# Reading the interface between an antibody Fv and a lipoprotein

The target, a lipoprotein or possibly one domain of it: MKQYLKPILMAVTATVSMMFVGCSSGLDPNTFTVELDVKDTSNWYAQNQSASVLTIRSNSADPIDVTNVLINNGECGYEGYRRSLEYPQHFKMGLRLSLKLTGCGYNNVVRVDVETDQGTASYSFQ

The starting antibody Fv: VH: QVQLVQSGAEVKKPGASVKVSCKASGYTFTNYGINWMRQAPGQGLEWMGWINTNTGSATYADKFQGRVTFTLDTSISTAYMELSRLRSDDTAVYYCARFLNVNKPKDEDKWGQGTLVTVSS VL: DVVMTQSPLSLPVTLGQPASISCRSSQSLVDSDGDSFLHWYLQKPGQSPQLLIYLASNRAWGVPDRFSGSGSGTDFTLKISRVEAEDVGVYYCMQMLQIPPTFGQGTKLEIK

This is the structural model for those sequences.
């Protein structure tokens, strides 16, 4: 079963949560919380910088391996935020994965698919 | 290619001043601060401070406060470090560096080649 | 200031064998995102320092995968799985969470 939440559009520092309930062959969308944020990435030695960061958190009590993430069906590229990204990512309750968008702007994300060893959870903005 | 090229070695007497230049190329100069370090012969690295290349605002390590001045010429992408009232224990190799931005790790951490300053009577 | 303590300070190693260097900070290096702001540098003889590892465990671009970093908070380790001749030099840990950034004393790696 699919549920669509209306996202609150973030212009500066607000967090937008994506969540819906999938069914049939997919993984329950409540398995993850998916957030998109624009971060000021400037620091005391690097200046005038920002990044669009997608954060995926596990809400599952059980371990789950994230094997891939697709943004806009793979048309929006990304890399690990601050670190090298290697799949699978071994999740347990409360752990998170942060991805820096490279292939699109924060306002252009319409769909996120989180692929796991237990199925795929899908998320959309409206 | 990102480069930081420093001015050449200097020999000074105690009480004098030295000004070391650091010319940047291969990137947008005002997007990254310039940090200054020194290394006495056979010794470890010591941070002297940094300058915000966009605003010109400088921060100095306490040990050097009052003796060191950082300046910029953004028209030629160059930072300067001037150390005054030199003492023999200021003999060191002086480095400028653009530190890694952890949020853009493919943008290189880069150090200049170093400038030997020798202070002797 | 955050004090960084390295051990050992001198590390003779047989070519092809592993090496391990410890770095300990006097305060936690964890930022608000949960990352430890601990970097490892190598200074080869006659050269400027070059970054090997950033944020405790991430290899800098172009660094061979025989270099790895681990640890979090206050206790950190750099490992070289098989030492090569080009790995000779002085290794420094550096914290960049707090101003002033501070360095460890250095670990001189030599081939026996």
């Amino acid at each position: 079963m699919k549920q669509y939440l209306k996202p609150i559009l973030m212009a500066v520092t607000a967090t937008v949560s994506m969540m819906f309930v999938g069914c049939s062959s997919g993984l329950d969308p409540n398995t993850f919380t998916v957030e998109l944020d624009v971060k000021d990435t400037s620091n005391w030695y690097a200046q005038n910088q920002s990044a669009s960061v997608l954060t995926i958190r596990s809400n599952s009590a059980d371990p789950i391996d994230v094997t891939n993430v697709l943004i806009n069906n793979g048309e929006c590229g990304y890399e690990g935020y601050r670190r090298s990204l290697e799949y699978p990512q071994h999740f347990k309750m409360g752990l998170r994965l942060s991805l820096k968008l490279t292939g699109c702007g924060y306002n252009n994300v319409v769909r996120v698919d989180v692929e796991t060893d237990q199925g795929t959870a899908s998320y959309s903005f409206q | 290619q990102v480069q930081l090229v420093q001015s050449g070695a200097e020999v000074k007497k105690p009480g004098a001043s030295v000004k070391v230049s650091c010319k940047a190329s291969g990137y947008t100069f005002t997007n990254y601060g310039i940090n200054w370090m020194r290394q006495a012969p056979g010794q470890g690295l010591e941070w002297m401070g940094w300058i915000n290349t966009n605003t010109g605002s400088a921060t100095y390590a306490d040990k050097f406060q009052g003796r060191v001045t950082f300046t910029l010429d953004t028209s030629i992408s160059t930072a300067y470090m001037e150390l005054s009232r030199l003492r023999s224990d200021d003999t060191a190799v002086y480095y400028c560096a653009r530190f890694l931005n952890v949020n853009k790790p493919k943008d290189e951490d880069k150090w200049g080649q170093g400038t030997l300053v020798t202070v002797s009577s | 200031d955050v004090v960084m303590t390295q051990s050992p300070l001198s590390l003779p190693v047989t070519l092809g064998q592993p090496a391990s260097i410890s770095c300990r900070s006097s305060q936690s290096l964890v930022d608000s995102d949960g990352d430890s702001f601990l970097h490892w540098y190598l200074q080869k003889p006659g050269q400027s320092p070059q970054l090997l590892i950033y944020l405790a465990s991430n290899r800098a671009w172009g660094v061979p995968d025989r270099f790895s970093g681990s640890g979090s908070g206050t206790d950190f380790t750099l490992k070289i799985s098989r030492v090569e001749a080009e790995d000779v030099g002085v290794y420094y840990c550096m914290q960049m969470l707090q101003i002033p950034p501070t360095f460890g004393q250095g670990t001189k790696l030599e081939i026996k």

Binder residues carry VH or VL, and all others belong to the target. Numbering runs sequentially along each chain, without an antibody scheme.

The site centres on two target loops. One presents aromatic Trp44 and Tyr45, followed by Ala46 and the polar Gln47, Asn48 and Gln49. The other carries Tyr81 and the positively charged Arg82 and Arg83. All structures and outcomes here are model predictions, untested by experiment. Each variant is compared with the template, the best design so far.

## CDR-H3, CDR-H2 and CDR-L1 across both target loops

What happens when VH p.Lys104Phe replaces a charge in CDR-H3 with an aromatic ring?

Prediction: The modelled interaction gets stronger. The lysine lies against target Gln49, whereas the phenylalanine meets Thr41, Ala51 and Lys100. A ring probably suits the methyl groups and lysine stalk there, and it removes a positive charge near Lys100. This variant becomes the template.

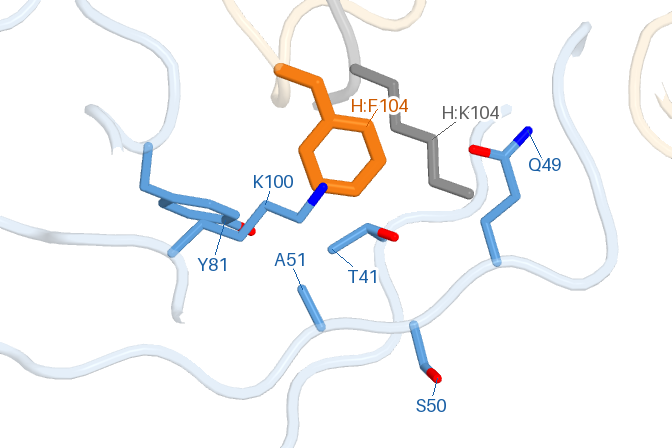
VH p.Lys104Phe, with the old side chain gray, the new one orange, and target residues including Thr41, Gln49, Ala51 and Lys100 blue. The close-ups each come from a single predicted structure, whose polar contacts are dashed; a bond that most other predictions lack is treated as absent in the text.

How do two conservative edits, VH p.Trp50Tyr and VL p.Asp33Glu, fare together?

Prediction: The variant ranks better, and both edits are carried forward. VH Trp50 touches target Trp44 and Tyr45; the tyrosine gives up Tyr45 but adds a hydrogen bond to the Trp44 backbone. VL Glu33 keeps the aspartate's packing and salt bridge with Arg82. Either the new bond or the longer acid could be responsible.

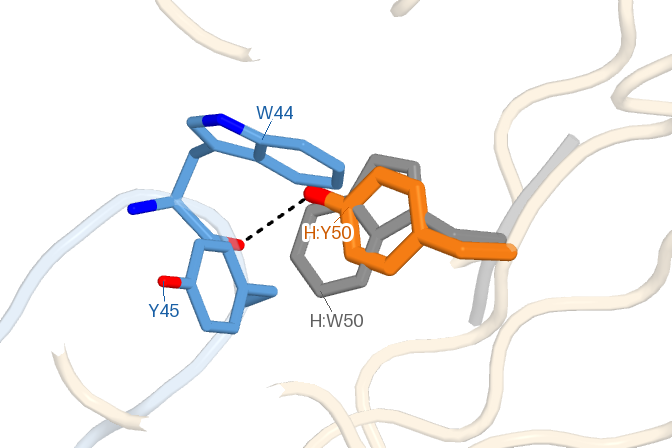
VH p.Trp50Tyr beside target Trp44 and Tyr45.

What follows from placing a ring and an acid in CDR-H3 with VH p.Val102Tyr and VH p.Asn103Glu?

Prediction: A predicted loss, so the template stays. The tyrosine rests on target Arg82, which the valine only grazes. The glutamate forms a salt bridge with Arg82 but lacks the asparagine's hydrogen bond to the Thr41 backbone. Meanwhile VL Phe37 leaves Arg82, and VL Glu33 shifts its salt bridge to Arg96. New partners for Arg82 may come at the expense of existing ones.

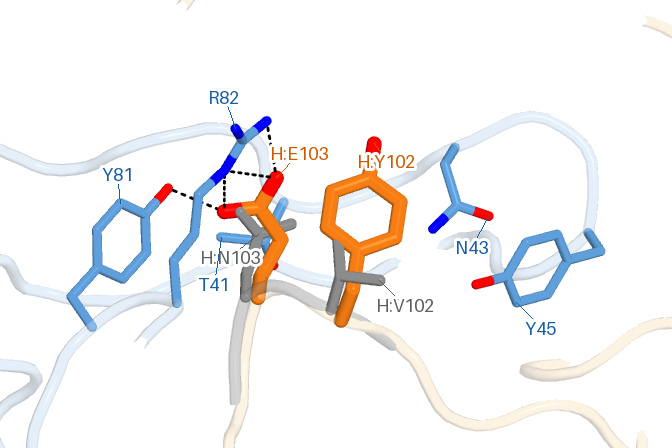
VH p.Val102Tyr and VH p.Asn103Glu with target Thr41, Tyr45, Tyr81 and Arg82.

What if VH p.Phe104Lys and VL p.Glu33Asp restore two starting residues?

Prediction: Predicted affinity decreases, and neither edit is kept. The lysine returns to target Gln49, abandoning Thr41, Ala51 and Lys100. The aspartate retains the salt bridge to Arg82 but no longer packs against it. This agrees with the earlier preference for VH Phe104, although the two reversions cannot be weighed separately.

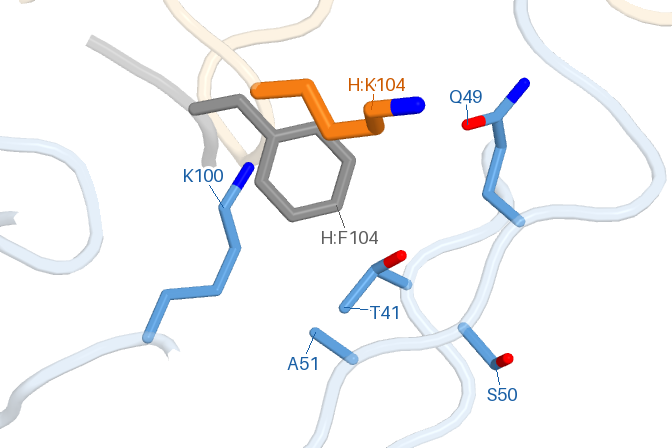
VH p.Phe104Lys among target Thr41, Gln49, Ala51 and Lys100.

How does CDR-H3 respond to a proline and a short acid, VH p.Val102Pro with VH p.Asn103Asp?

Prediction: The pair is expected to enhance affinity, and both edits join the template. Proline settles against target Tyr45, which valine hardly reaches. Aspartate keeps the hydrogen bond to Tyr81 and makes a salt bridge with Arg82, while its backbone bonds to Lys100; the bond to the Thr41 backbone disappears. Proline may stiffen the loop in a shape that positions the acid, but neither edit can claim the gain alone.

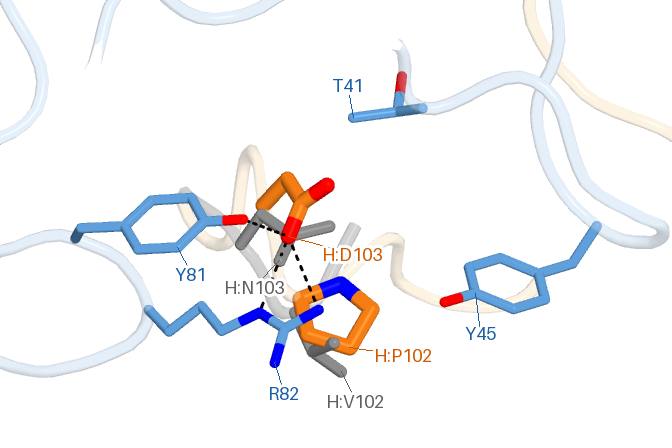
VH p.Val102Pro and VH p.Asn103Asp with target Thr41, Tyr45, Tyr81 and Arg82.

## The VH loops along target Tyr45 to Gln49

Suppose VH p.Gly33Tyr adds a side chain in CDR-H1 while VH p.Pro102Gln replaces the proline. Which way does the design move?

Prediction: It ranks far worse. VH Tyr33 preserves the glycine's backbone hydrogen bond with target Tyr45 and adds packing against Trp44, Tyr45 and Gln47. VH Gln102 hydrogen-bonds to Tyr45 in place of the proline's packing. Despite the added contacts, a bulky ring may crowd a spot where the two backbones approach closely.

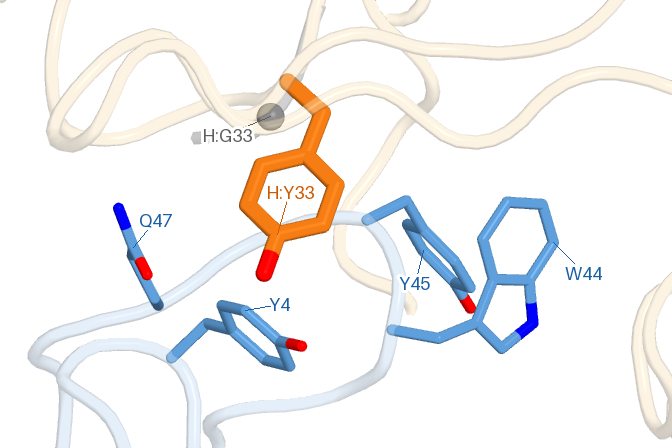
VH p.Gly33Tyr next to target Trp44, Tyr45 and Gln47.

What do VH p.Asn31Leu and VH p.Thr53His do along this polar stretch?

Prediction: The modelled interaction gets much weaker. Leucine keeps the backbone hydrogen bond with target Gln47, but its packing moves from Gln49 to Asn48. Histidine loses the threonine's hydrogen bond to Gln47 and finds no lasting partner. These target amides plausibly prefer small polar neighbours, though the cost could lie with either edit.

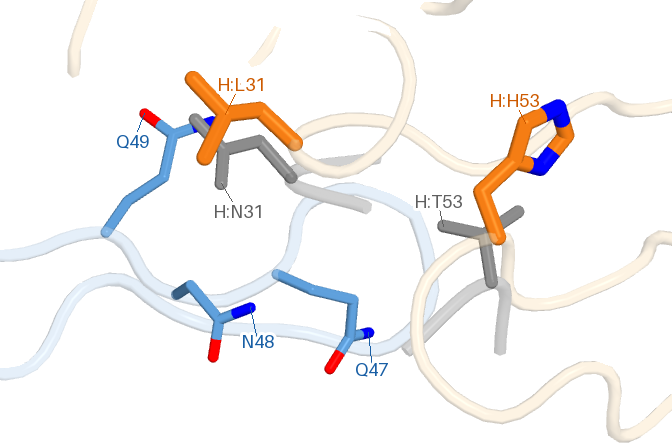
VH p.Asn31Leu and VH p.Thr53His along target Gln47, Asn48 and Gln49.

And if small hydroxyl side chains arrive through VH p.Asn54Ser and VH p.Asp107Thr?

Prediction: A large predicted loss. Serine touches target Gln47 instead of making the asparagine's hydrogen bond to Asn48. VH Asp107 only brushes Gln49, and the threonine has no stable target contact. The missing Asn48 bond is a likely contributor; the contacts say little about any effect at VH 107.

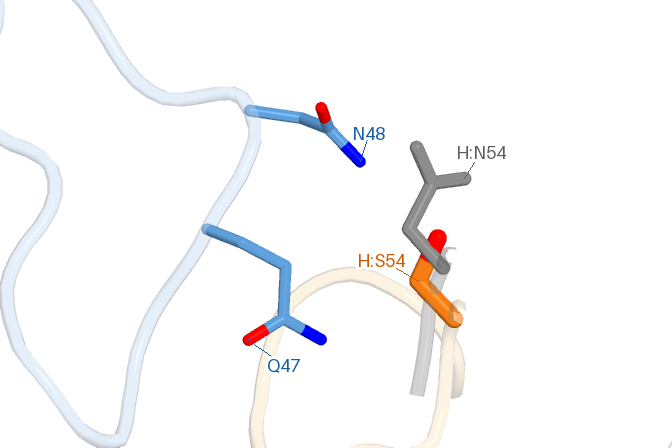
VH p.Asn54Ser near target Gln47 and Asn48.

What does VH p.Pro102Gln do by itself?

Prediction: It is expected to reduce affinity. Packing on target Tyr45 again gives way to a hydrogen bond, and CDR-H1 loses contacts with Asn48 and Gln49, suggesting that proline helps seat the neighbouring loop. The loss is smaller than when VH p.Gly33Tyr accompanies this edit, which implies that the tyrosine adds its own cost.

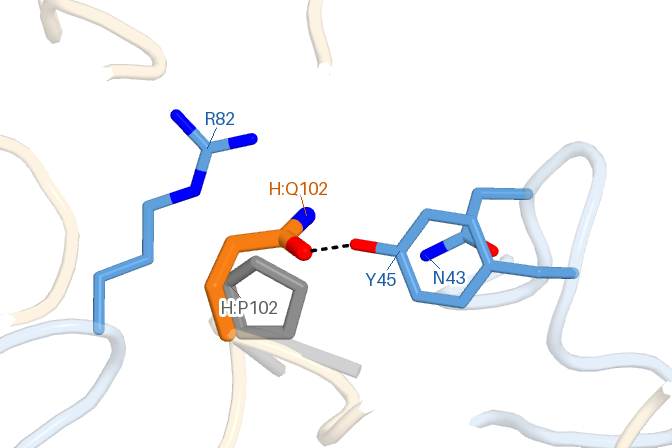
VH p.Pro102Gln with target Asn43, Tyr45 and Arg82.

## Around target Arg82 and across to Gln49

What is the effect of pairing VH p.Asp103Asn with VL p.Glu33Asp?

Prediction: Predicted affinity decreases sharply. The neutral asparagine hydrogen-bonds to target Thr41, Tyr81 and Arg82 but cannot keep the salt bridge. In this template VL Glu33 forms salt bridges with Lys39 and Arg96, whereas the shorter aspartate turns to Arg82. Together, the edits seem to leave the target's positive charges less well matched.

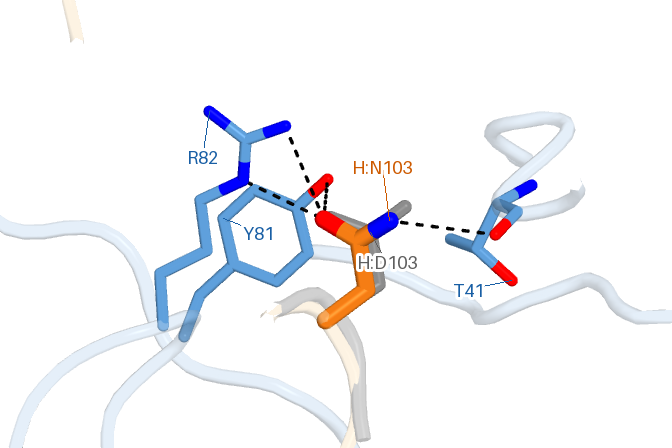
VH p.Asp103Asn facing target Thr41, Tyr81 and Arg82.

Where do VH p.Asn31Ser and VL p.Phe37Tyr, each introducing a hydroxyl, leave the design?

Prediction: It ranks worse than the template. Serine keeps the backbone bond with target Gln47 and trades packing on Gln49 for a backbone hydrogen bond, while VH Thr53 loses its bond to Gln47. At VL 37, packing against Arg82 becomes a hydrogen bond. The new polar contacts apparently do not repay what is lost.

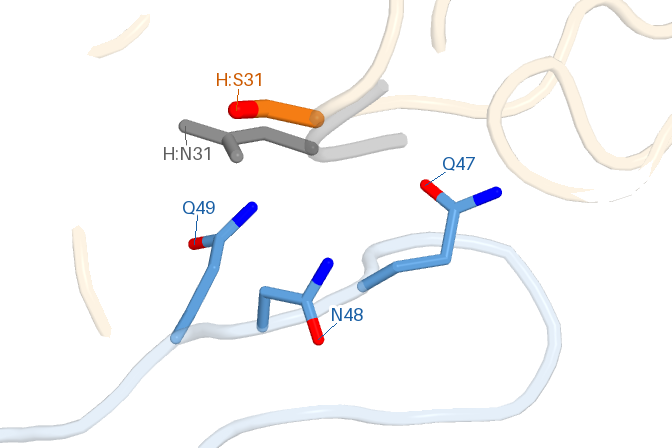
VH p.Asn31Ser beside target Gln47, Asn48 and Gln49.

What about adding a ring with VH p.Asn101Phe and removing a charge with VL p.Asp35Asn?

Prediction: The modelled interaction becomes far weaker. In the template, VH Asn101 sits against target Tyr45 and Ala46, and VL Asp35 forms salt bridges with Arg82 and Arg83. The variant cannot be placed reliably on the target, so its contacts are unknown. Crowding by the ring and loss of charge pairing are both possible causes.

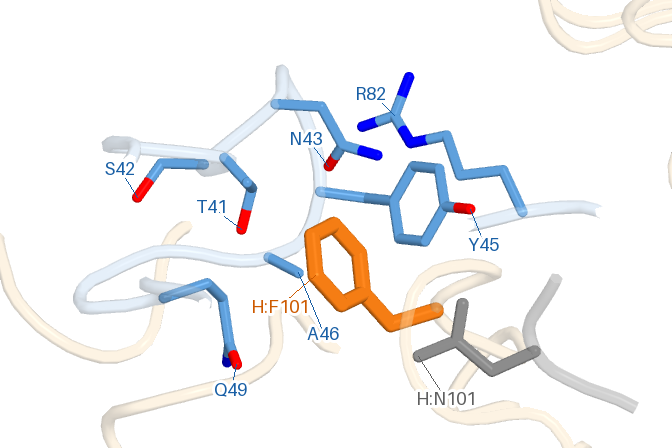
VH p.Asn101Phe with target residues including Asn43, Tyr45, Ala46 and Gln49.

What changes when VH p.Asp103Glu alone lengthens the acid by one methylene?

Prediction: This edit is expected to reduce affinity greatly. Glutamate still forms a salt bridge with target Arg82 and lies against Thr41 and Tyr81, but the hydrogen bond to Tyr81 and the backbone bond to Lys100 are gone. Since the charge is unchanged, geometry is the likely explanation: aspartate can satisfy these neighbours at once.

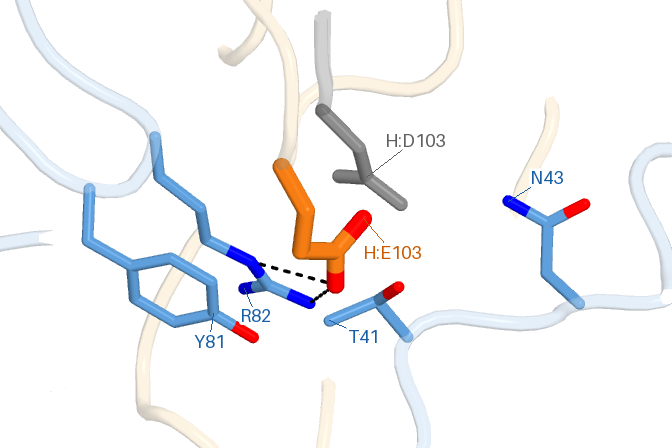
VH p.Asp103Glu among target Thr41, Asn43, Tyr81 and Arg82.

## The target loop from Trp44 to Asn48

How does the interface take the replacement of two prolines, VH p.Pro102Thr and VL p.Pro101Leu?

Prediction: The result is a predicted loss. Threonine only skims target Tyr45 and Arg82, giving up the proline's packing on Tyr45. In CDR-L3, leucine contacts Trp44 as the proline does. The outcome fits a preference for VH Pro102, though a change in CDR-L3 shape may also contribute.

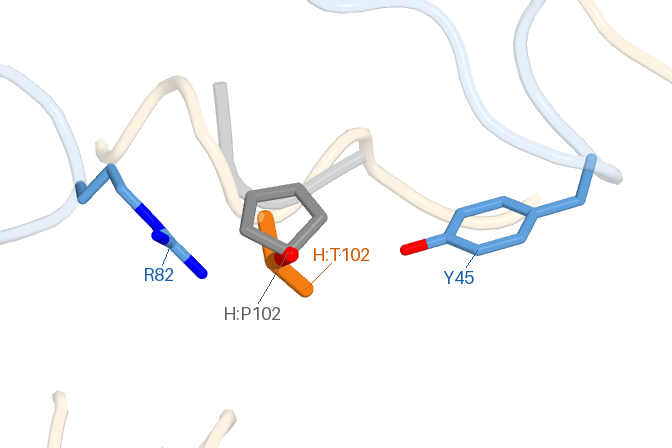
VH p.Pro102Thr near target Tyr45 and Arg82.

What if CDR-L3 stays hydrophobic but takes branched side chains, through VL p.Met96Val and VL p.Pro101Val?

Prediction: The modelled interaction weakens. VL Val96 still meets target Trp44 and Tyr45, VL Val101 still meets Trp44, and only VH Asn101 loses its packing on Tyr45. The contacts do not clearly explain this result; valines may simply fit the rings less snugly.

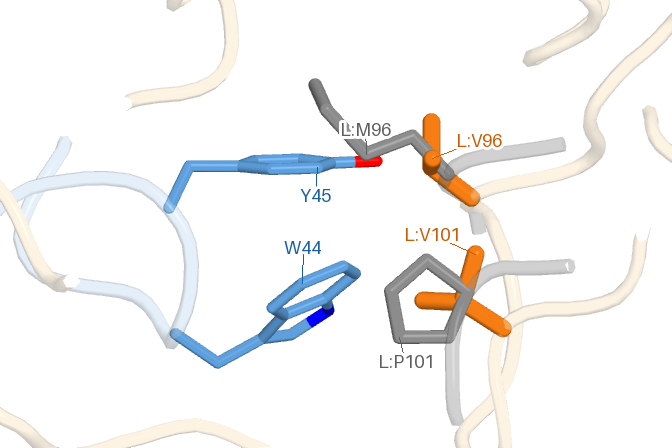
VL p.Met96Val and VL p.Pro101Val against target Trp44 and Tyr45.

How do the larger side chains of VH p.Asn54His and VH p.Asp107Arg fare?

Prediction: The variant ranks much worse and is set aside. Histidine, like serine before it, rests on target Gln47 and loses the hydrogen bond to Asn48. Arginine makes no persistent target contact where the aspartate grazes Gln49. Both variants at VH 54 also remove the acid at VH 107, so either position could account for the losses.

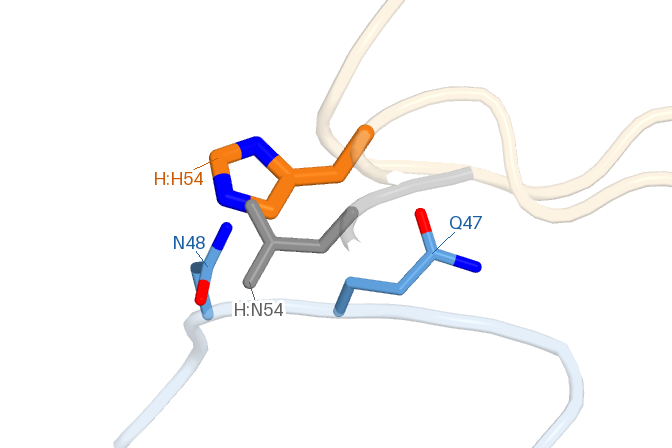
VH p.Asn54His beside target Gln47 and Asn48.

## The whole interface

The best design overall is: VH: QVQLVQSGAEVKKPGASVKVSCKASGYTFTNYGINWMRQAPGQGLEWMGYINTNTGSATYADKFQGRVTFTLDTSISTAYMELSRLRSDDTAVYYCARFLNPDFPKDEDKWGQGTLVTVSS VL: DVVMTQSPLSLPVTLGQPASISCRSSQSLVDSEGDSFLHWYLQKPGQSPQLLIYLASNRAWGVPDRFSGSGSGTDFTLKISRVEAEDVGVYYCMQMLQIPPTFGQGTKLEIK

It carries VH p.Trp50Tyr, VH p.Val102Pro, VH p.Asn103Asp, VH p.Lys104Phe and VL p.Asp33Glu. It ranks far better than the starting design, and its interface is predicted with moderate confidence.

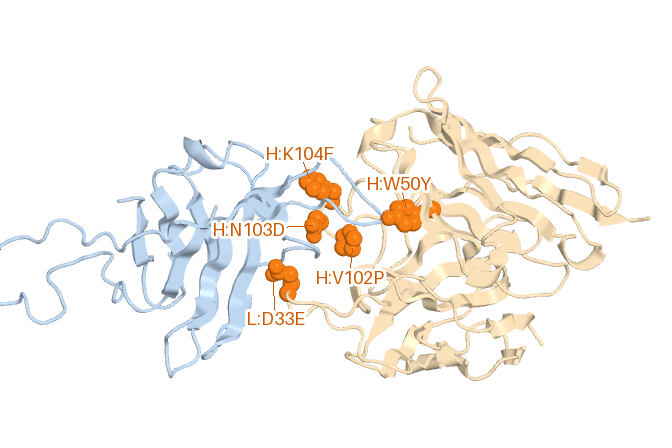
The final complex, with the target pale blue, the binder pale orange, and side chains that differ from the start as orange spheres.

What, then, does this target want from a binder? On its basic surface, the predictions favor acids of suitable length: short VH Asp103 at Tyr81 and Arg82, VL Asp31 and VL Asp35 around Arg82, and the longer VL Glu33 reaching Lys39 and Arg96. They also favor nonpolar packing, with VH Phe104 against Ala51 and Lys100, VH Pro102 on Tyr45, and VL Phe37 on Arg82. Target Trp44 is held by VH Tyr50, VH Phe99, VL Met96, VL Ile99 and VL Pro101. Along Tyr45 to Gln49, the favored design keeps VH Gly33 and the small polar VH Asn31, VH Thr53 and VH Asn54.

The clearest things to avoid, from single edits, are glutamate at VH 103, glutamine at VH 102 and lysine at VH 104. Paired edits also caution against bulk at VH 33, VH 53 and VH 101, and against removing the acids at VL 35 and VH 107. In these models, an extra contact is often worth less than a side chain whose size and shape let its neighbours keep theirs.